User: The target is bacterial 50S ribosomal protein L19, with this sequence: MNRELNFKVGDIIKVHQRISEGDKTRIQIFEGAVLSIRGRGENKMFTVRKLVGDIAVERIFPLNSPNIEKILIKGQIKQKVTRSKLYFLRHSLQ

The starting binder is this nanobody: EVQLVESGGGLVQAGGSLRLSCVASGIDIEYSYMAWYRQPPGNERDWVATIDDDNPYYADSVKGRFTVSRDNAKNTLYLQMNSLEPEDTATYYCWDNDNAIWGQGTLVTVSS

Computed backbone of the complex, before any changes:
């Protein structure tokens, strides 16, 4: 299954993941800004960054991961997005 | 077969209002994540609004002017557009995430 890419760098998205805990499955939401989208076709990957308090958390997701239930766009970062600006955000808290 | 059909576009003067409709068939929109996008002439398709479990989300450029809603009995997604500006000129598309399906689009032209 190929998930169509309907979001872009700079969007604020909620990634709904199915998480297995023993015999049970639950939905975990990772919400943050899209920093990058890379790769081709079935191997496309995207990186999402959020802040937990003052700590930056970044996660890389395969676009076609079977564990992603849905991806919801809820906003966009407030300033005009440039690649260099998102790059600086990525490196500022590591 | 899943289909989305947008309507309600047209020519309107700045400051005016339009209501777009997206009629869905082959799916039940009550249980779907859906969104509106727009593509200005010569530009990329941009996200406009999302509705998820009756929680609306909006692009900053349209907040306070646009309202997304749905009527589950009519299986129709709406976009109420108020205080229209020339920069709102675009082809508007509805999107169904579960099936990765776009509608054909409806053209909105806002004149000054």

How does it sit on the target?

Advisor: The model cannot place it with any confidence, so there are no dependable starting contacts. All structures and binding outcomes here are computed, not measured. Numbering runs sequentially along each chain rather than by an antibody scheme. Each variant is compared with the parent sequence, meaning the best design up to that point, and every change is in the binder.

User: What happens with Tyr33 to His, Tyr57 to Trp and Asn97 to Asp?

Advisor: This variant is less likely to bind, by the model. It swaps rings in CDR1 and CDR2 and adds a negative charge in CDR3. Neither it nor the parent has a reliable pose, so contacts cannot explain the decline.

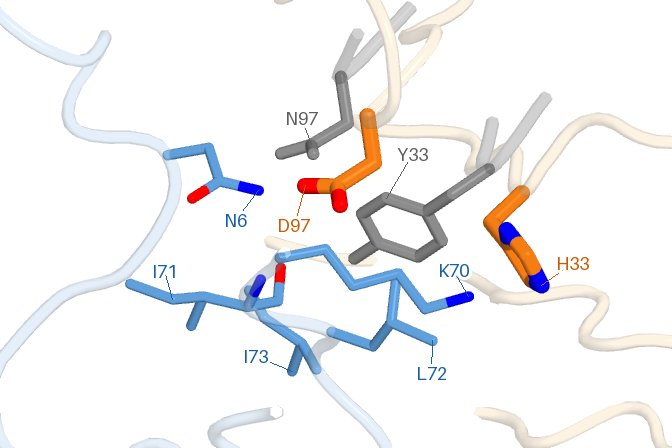
Binder changes Tyr33 to His and Asn97 to Asp, with old side chains gray, new ones orange, and target Asn6 and Lys70 through Ile73 blue. Throughout, dashed lines are the polar contacts of just the one model drawn; a bond that most other predictions lack is treated as absent in the text.

User: And Tyr33 to Asp, Tyr57 to Glu and Ala100 to Ser?

Advisor: The model rates binding as less likely. Acids replace two aromatic residues, and position 100 in CDR3 gains a hydroxyl. The placement stays uncertain, and no single change can be blamed.

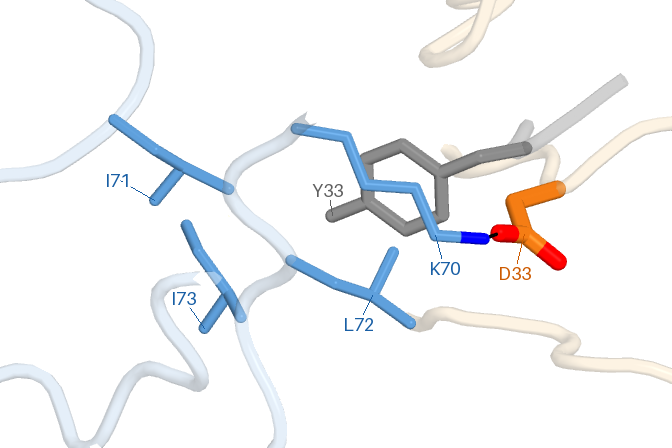
Binder change Tyr33 to Asp, with target Lys70, Ile71, Leu72 and Ile73.

User: What about Tyr57 to Thr alone?

Advisor: Binding is predicted to be less likely. Threonine keeps a hydroxyl but gives up the ring. That suggests tyrosine is useful at this CDR2 position, although there is no trustworthy pose to show why.

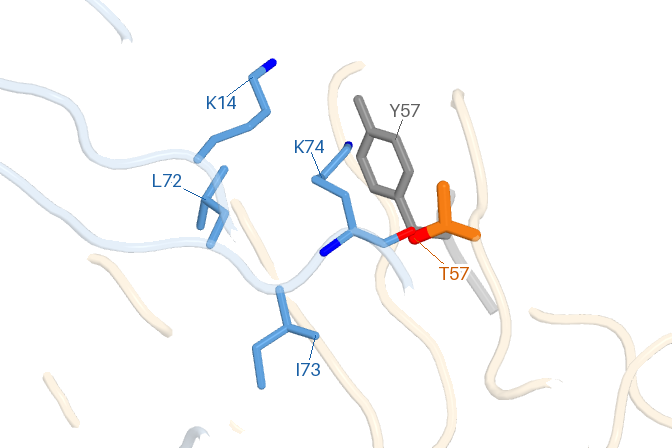
Binder change Tyr57 to Thr, with target Lys14, Leu72, Ile73 and Lys74.

User: How does Asp52 to Phe fare?

Advisor: It is less likely to bind, according to the model. A small CDR2 acid becomes a bulky hydrophobic ring, and the binder still finds no definite site.

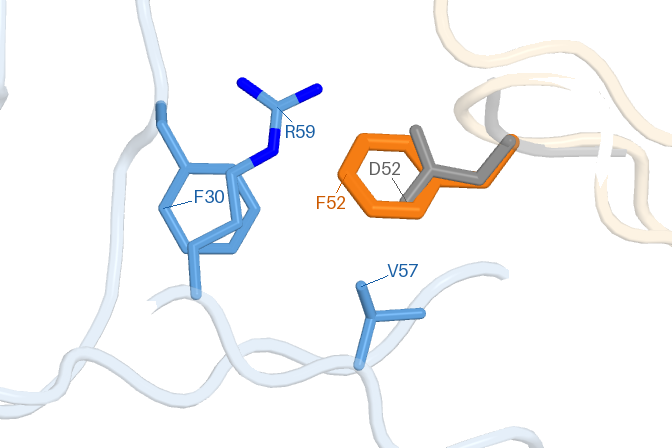
Binder change Asp52 to Phe, with the old binder overlaid on the new pose and target Phe30, Val57 and Arg59 drawn.

User: What comes of Tyr33 to Trp, Thr50 to Ser and Tyr57 to Asn?

Advisor: Together they make binding less likely in the model. CDR1 gets a larger ring, while CDR2 loses a methyl group at 50 and a ring at 57. With the pose unresolved, the cause is unclear.

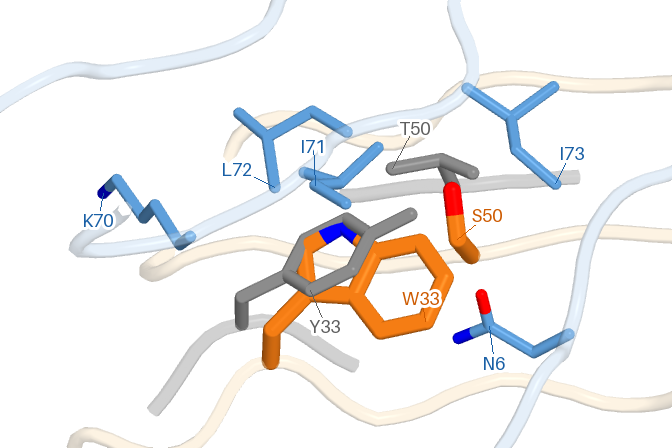
Binder changes Tyr33 to Trp and Thr50 to Ser, with target Asn6 and Lys70 through Ile73.

User: What does Tyr33 to Arg do?

Advisor: It lowers the modelled likelihood of binding. A long, positive side chain in CDR1 may suit this lysine- and arginine-rich target poorly, but without a settled pose that is only an inference.

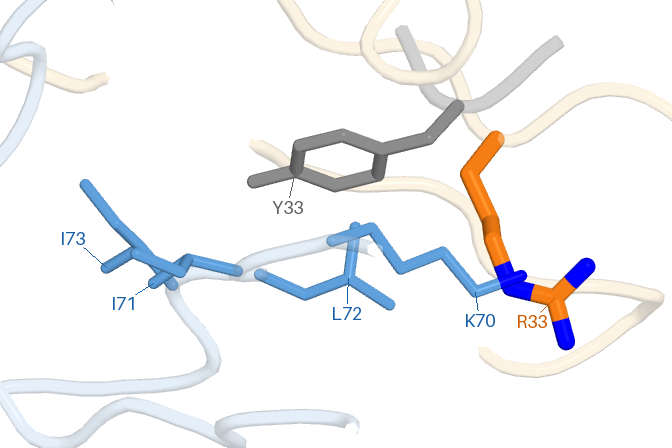
Binder change Tyr33 to Arg, with target Lys70 through Ile73.

User: And Asp52 to Tyr?

Advisor: By the model, this variant is less likely to bind, and its placement remains doubtful. Both aromatic replacements at 52 fall behind aspartate, which may reflect their bulk or the lost charge. The starting design is still the parent sequence.

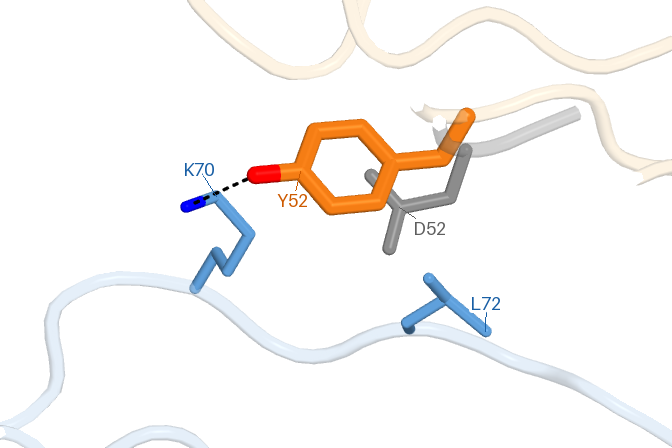
Binder change Asp52 to Tyr, with target Lys70 and Leu72.

User: What about Tyr33 to Asp, Asp52 to Glu and Ala100 to Pro?

Advisor: The model finds this variant far more likely to bind, and it becomes the parent sequence. The binder now has a well-defined place against the target's strands. Its Asp33 forms a salt bridge with target Lys70 and rests against target Leu72. Its Glu52 forms another salt bridge with target Lys14 and lies against both that lysine and Leu72. Binder Pro100 makes no lasting contact.

Acids complement these lysines, and glutamate's extra methylene may supply reach that aspartate lacks. Proline could stiffen CDR3. The credit belongs to the set, however, and Asp33 has already appeared in a losing combination.

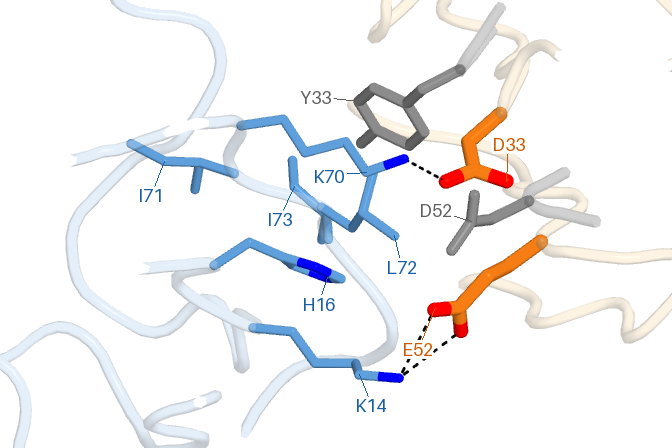
Binder changes Tyr33 to Asp and Asp52 to Glu, with target Lys14, His16 and Lys70 through Ile73.

User: How do Tyr57 to Asp, Asn97 to Val and Asp98 to Val fare?

Advisor: Binding becomes far less likely, by the model. In the parent, binder Tyr57 leans on target Lys74, binder Asn97 on target Leu72, and binder Asp98 in CDR3 lies against target Lys70 and forms a salt bridge with it. The variant has no dependable pose. Valine cannot keep that salt bridge, and aspartate offers little surface for a lysine's hydrocarbon stem to rest on, but any of the three changes could contribute.

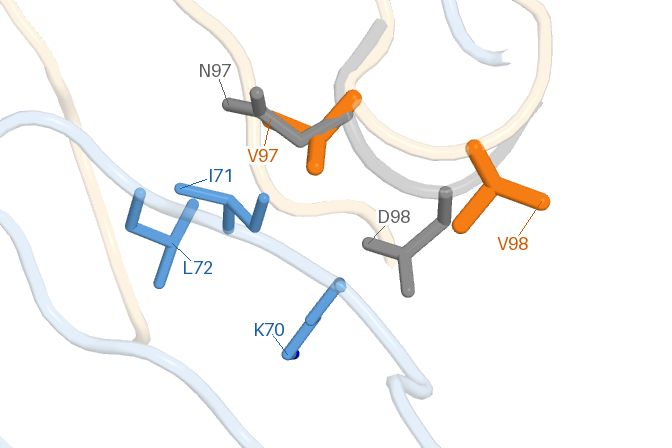
Binder changes Asn97 to Val and Asp98 to Val, with target Lys70, Ile71 and Leu72.

User: What does Pro100 to Ile do?

Advisor: It leaves the design less likely to bind in the model, so proline stays. Isoleucine grazes target Glu4, whereas proline has no regular partner. A hydrophobic side chain offers little to a charged one, and proline's constrained backbone may help shape CDR3, though the contacts do not establish this.

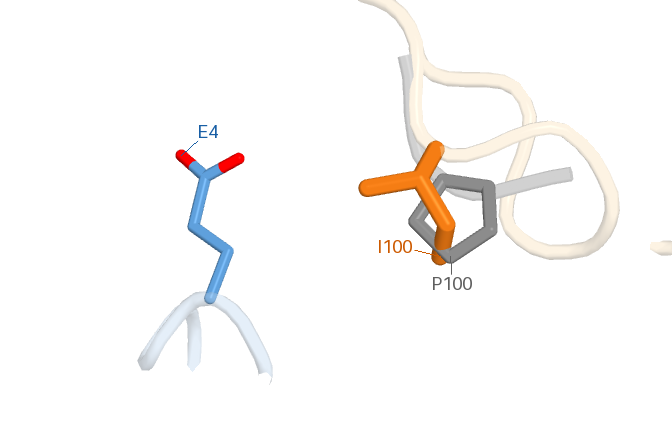
Binder change Pro100 to Ile, with target Glu4.

User: And Ile29 to Leu?

Advisor: This one is more likely to bind, by the model, and Leu29 joins the parent sequence. Neither residue at this CDR1 position makes consistent contact with the target, so the interface does not explain the gain. Moving the side chain's branch point might alter how the loop settles.

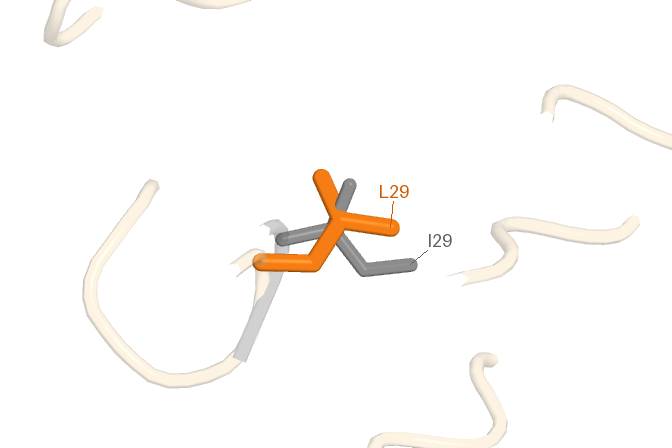
Binder change Ile29 to Leu, with no target residue near enough to draw.

User: What happens with Trp95 to Phe?

Advisor: The predicted likelihood of binding rises, and Phe95 is carried forward. Tryptophan at the base of CDR3 sits against target Asn6, while the smaller phenylalanine only brushes it. The position stays aromatic, but the lighter contact gives no clear reason for the improvement.

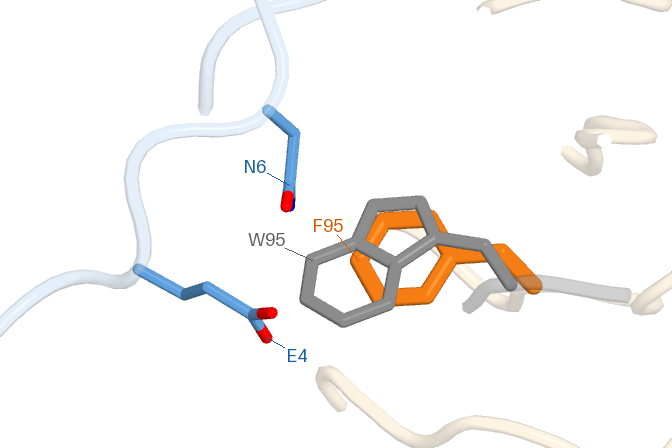
Binder change Trp95 to Phe, with target Glu4 and Asn6.

User: What about Phe95 to Trp, Asn97 to Ala and Asn99 to Lys?

Advisor: The model judges binding more likely, and all three CDR3 changes enter the parent sequence. Where Phe95 brushes target Asn6, the restored tryptophan lightly touches target Asn6, Ile71 and Leu72. Binder Asn97 rests on target Leu72, while alanine just skims it and target Lys70. Position 99 has no persistent contact before or after. Elsewhere, binder framework Tyr37 gains a hydrogen bond to target Asn6.

A smaller residue at 97 may let the binder settle differently, so that the preferred ring at 95 depends on its neighbours. These changes arrive together, so this does not show that tryptophan itself beats phenylalanine here.

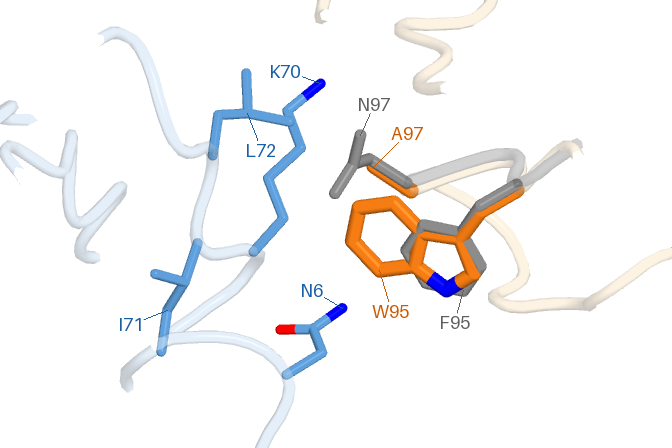
Binder changes Asn97 to Ala and Phe95 to Trp, with target Asn6, Lys70, Ile71 and Leu72.

User: What comes of Asp33 to Leu, Thr50 to Asn and Ala97 to Trp?

Advisor: The variant is far less likely to bind, according to the model, which can no longer place it reliably. Leucine cannot replace binder Asp33's salt bridge to target Lys70, even if it could still lie against target Leu72. Binder Thr50 hydrogen-bonds to the backbone of target Ile73, a geometry asparagine may not reproduce. Tryptophan at 97 could crowd the spot where alanine just reaches target Lys70 and Leu72. Their shares of the loss cannot be separated.

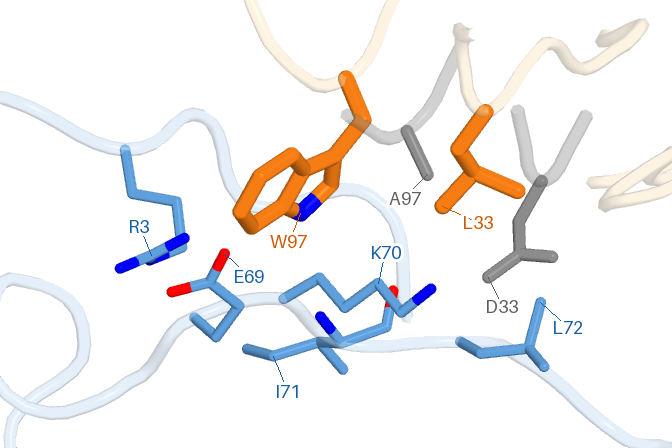
Binder changes Ala97 to Trp and Asp33 to Leu, with target Arg3 and Glu69 through Leu72.

User: How does Asp53 to Gly fare?

Advisor: It is about as likely to bind as the parent, by the model, and is not carried forward. Neither residue holds a contact with the target. This CDR2 acid appears dispensable, although it sits right beside binder Glu52.

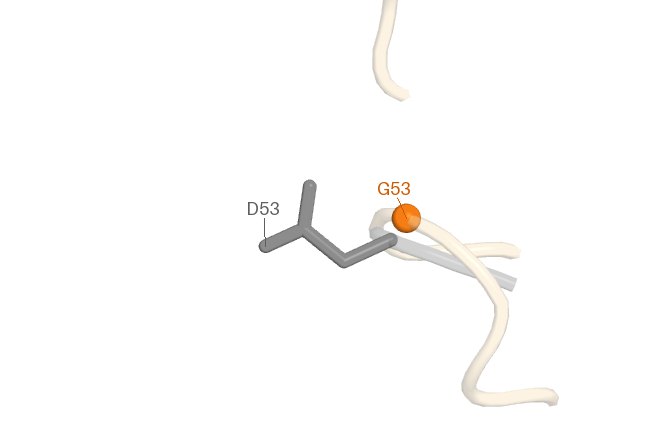
Binder change Asp53 to Gly, with no target residue within drawing range.

User: And Tyr31 to Arg, Asp53 to Gly and Asn55 to Glu?

Advisor: The modelled likelihood of binding is essentially unchanged, so the parent sequence stays. Position 31 in CDR1 and positions 53 and 55 in CDR2 have no stable target partners in either design, which may be why they tolerate altered charges. Binder Trp95 settles more closely against target Asn6, with no evident net benefit.

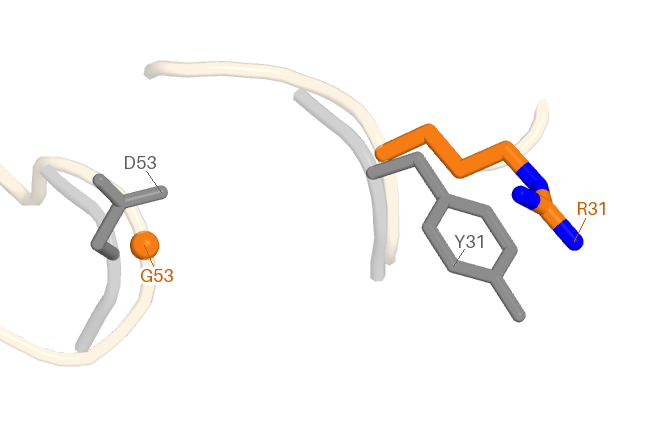
Binder changes Tyr31 to Arg and Asp53 to Gly, with no target residue close enough to appear.

User: What happens with Asp33 to Leu, Tyr57 to Leu and Asp98 to Ser?

Advisor: By the model, binding is far less likely, and the pose becomes uncertain. The variant removes both binder acids that pair with target Lys70, along with the ring that rests on target Lys74. Binder Asp98 also lies near the like-charged target Glu69, but any relief from that repulsion seems outweighed. Again, no one change can be singled out.

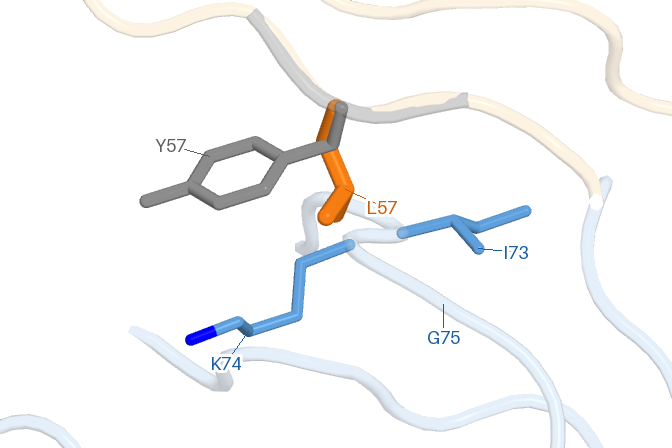
Binder change Tyr57 to Leu, with the variant overlaid on the earlier design's pose and target Ile73, Lys74 and Gly75 drawn.

User: Which design comes out best overall?

Advisor: It is the one carrying Ile29 to Leu, Tyr33 to Asp, Asp52 to Glu, Asn97 to Ala, Asn99 to Lys and Ala100 to Pro, with position 95 back at its original tryptophan. The model finds it far more likely to bind than the start and is confident of its interface.

Its sequence is: EVQLVESGGGLVQAGGSLRLSCVASGIDLEYSDMAWYRQPPGNERDWVATIEDDNPYYADSVKGRFTVSRDNAKNTLYLQMNSLEPEDTATYYCWDADKPIWGQGTLVTVSS

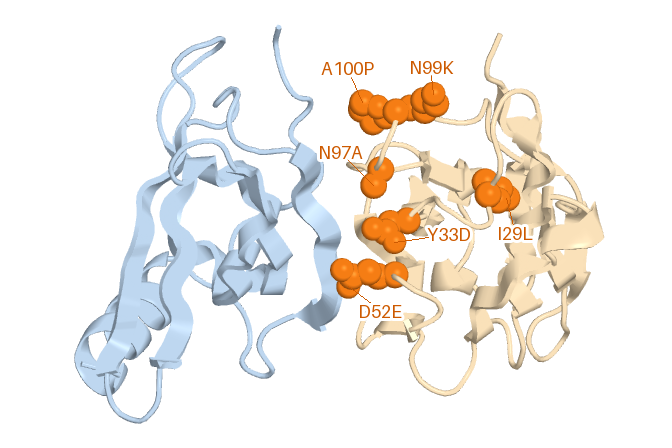
The whole final complex, with the target pale blue, the binder pale orange and side chains that differ from the start as orange spheres.

User: So what does this target want from a binder?

Advisor: The predictions favor acids placed to meet particular lysines. Binder Asp33 and Asp98 pair with target Lys70, Glu52 with target Lys14, and framework Asp46 with target Lys8. Placement seems to matter more than net charge, since binder Asp53 can go with little effect.

Around those pairs, the modelled interface follows the target's strand from Lys70 to Gln76. Binder Thr50 hydrogen-bonds to the backbone of target Ile73, Tyr57 rests on target Lys74, Trp47 covers target Ile73 through Gln76, and Asp60 makes a backbone hydrogen bond with target Gln76. Binder Tyr37 and Trp102 add packing and hydrogen bonds at target Asn6 and Glu4, respectively. No variant tests the framework contacts.

In CDR3, the predictions favor proline over isoleucine at 100, and accommodate an aromatic ring at 95 with a small residue at 97. They also prefer leucine to isoleucine at 29, away from the target. They argue against aromatics at 52, arginine at 33, and combinations that remove the acids facing target Lys70. Tyr57 looks worth keeping too, since every variant replacing it falls behind, although only threonine is tested alone.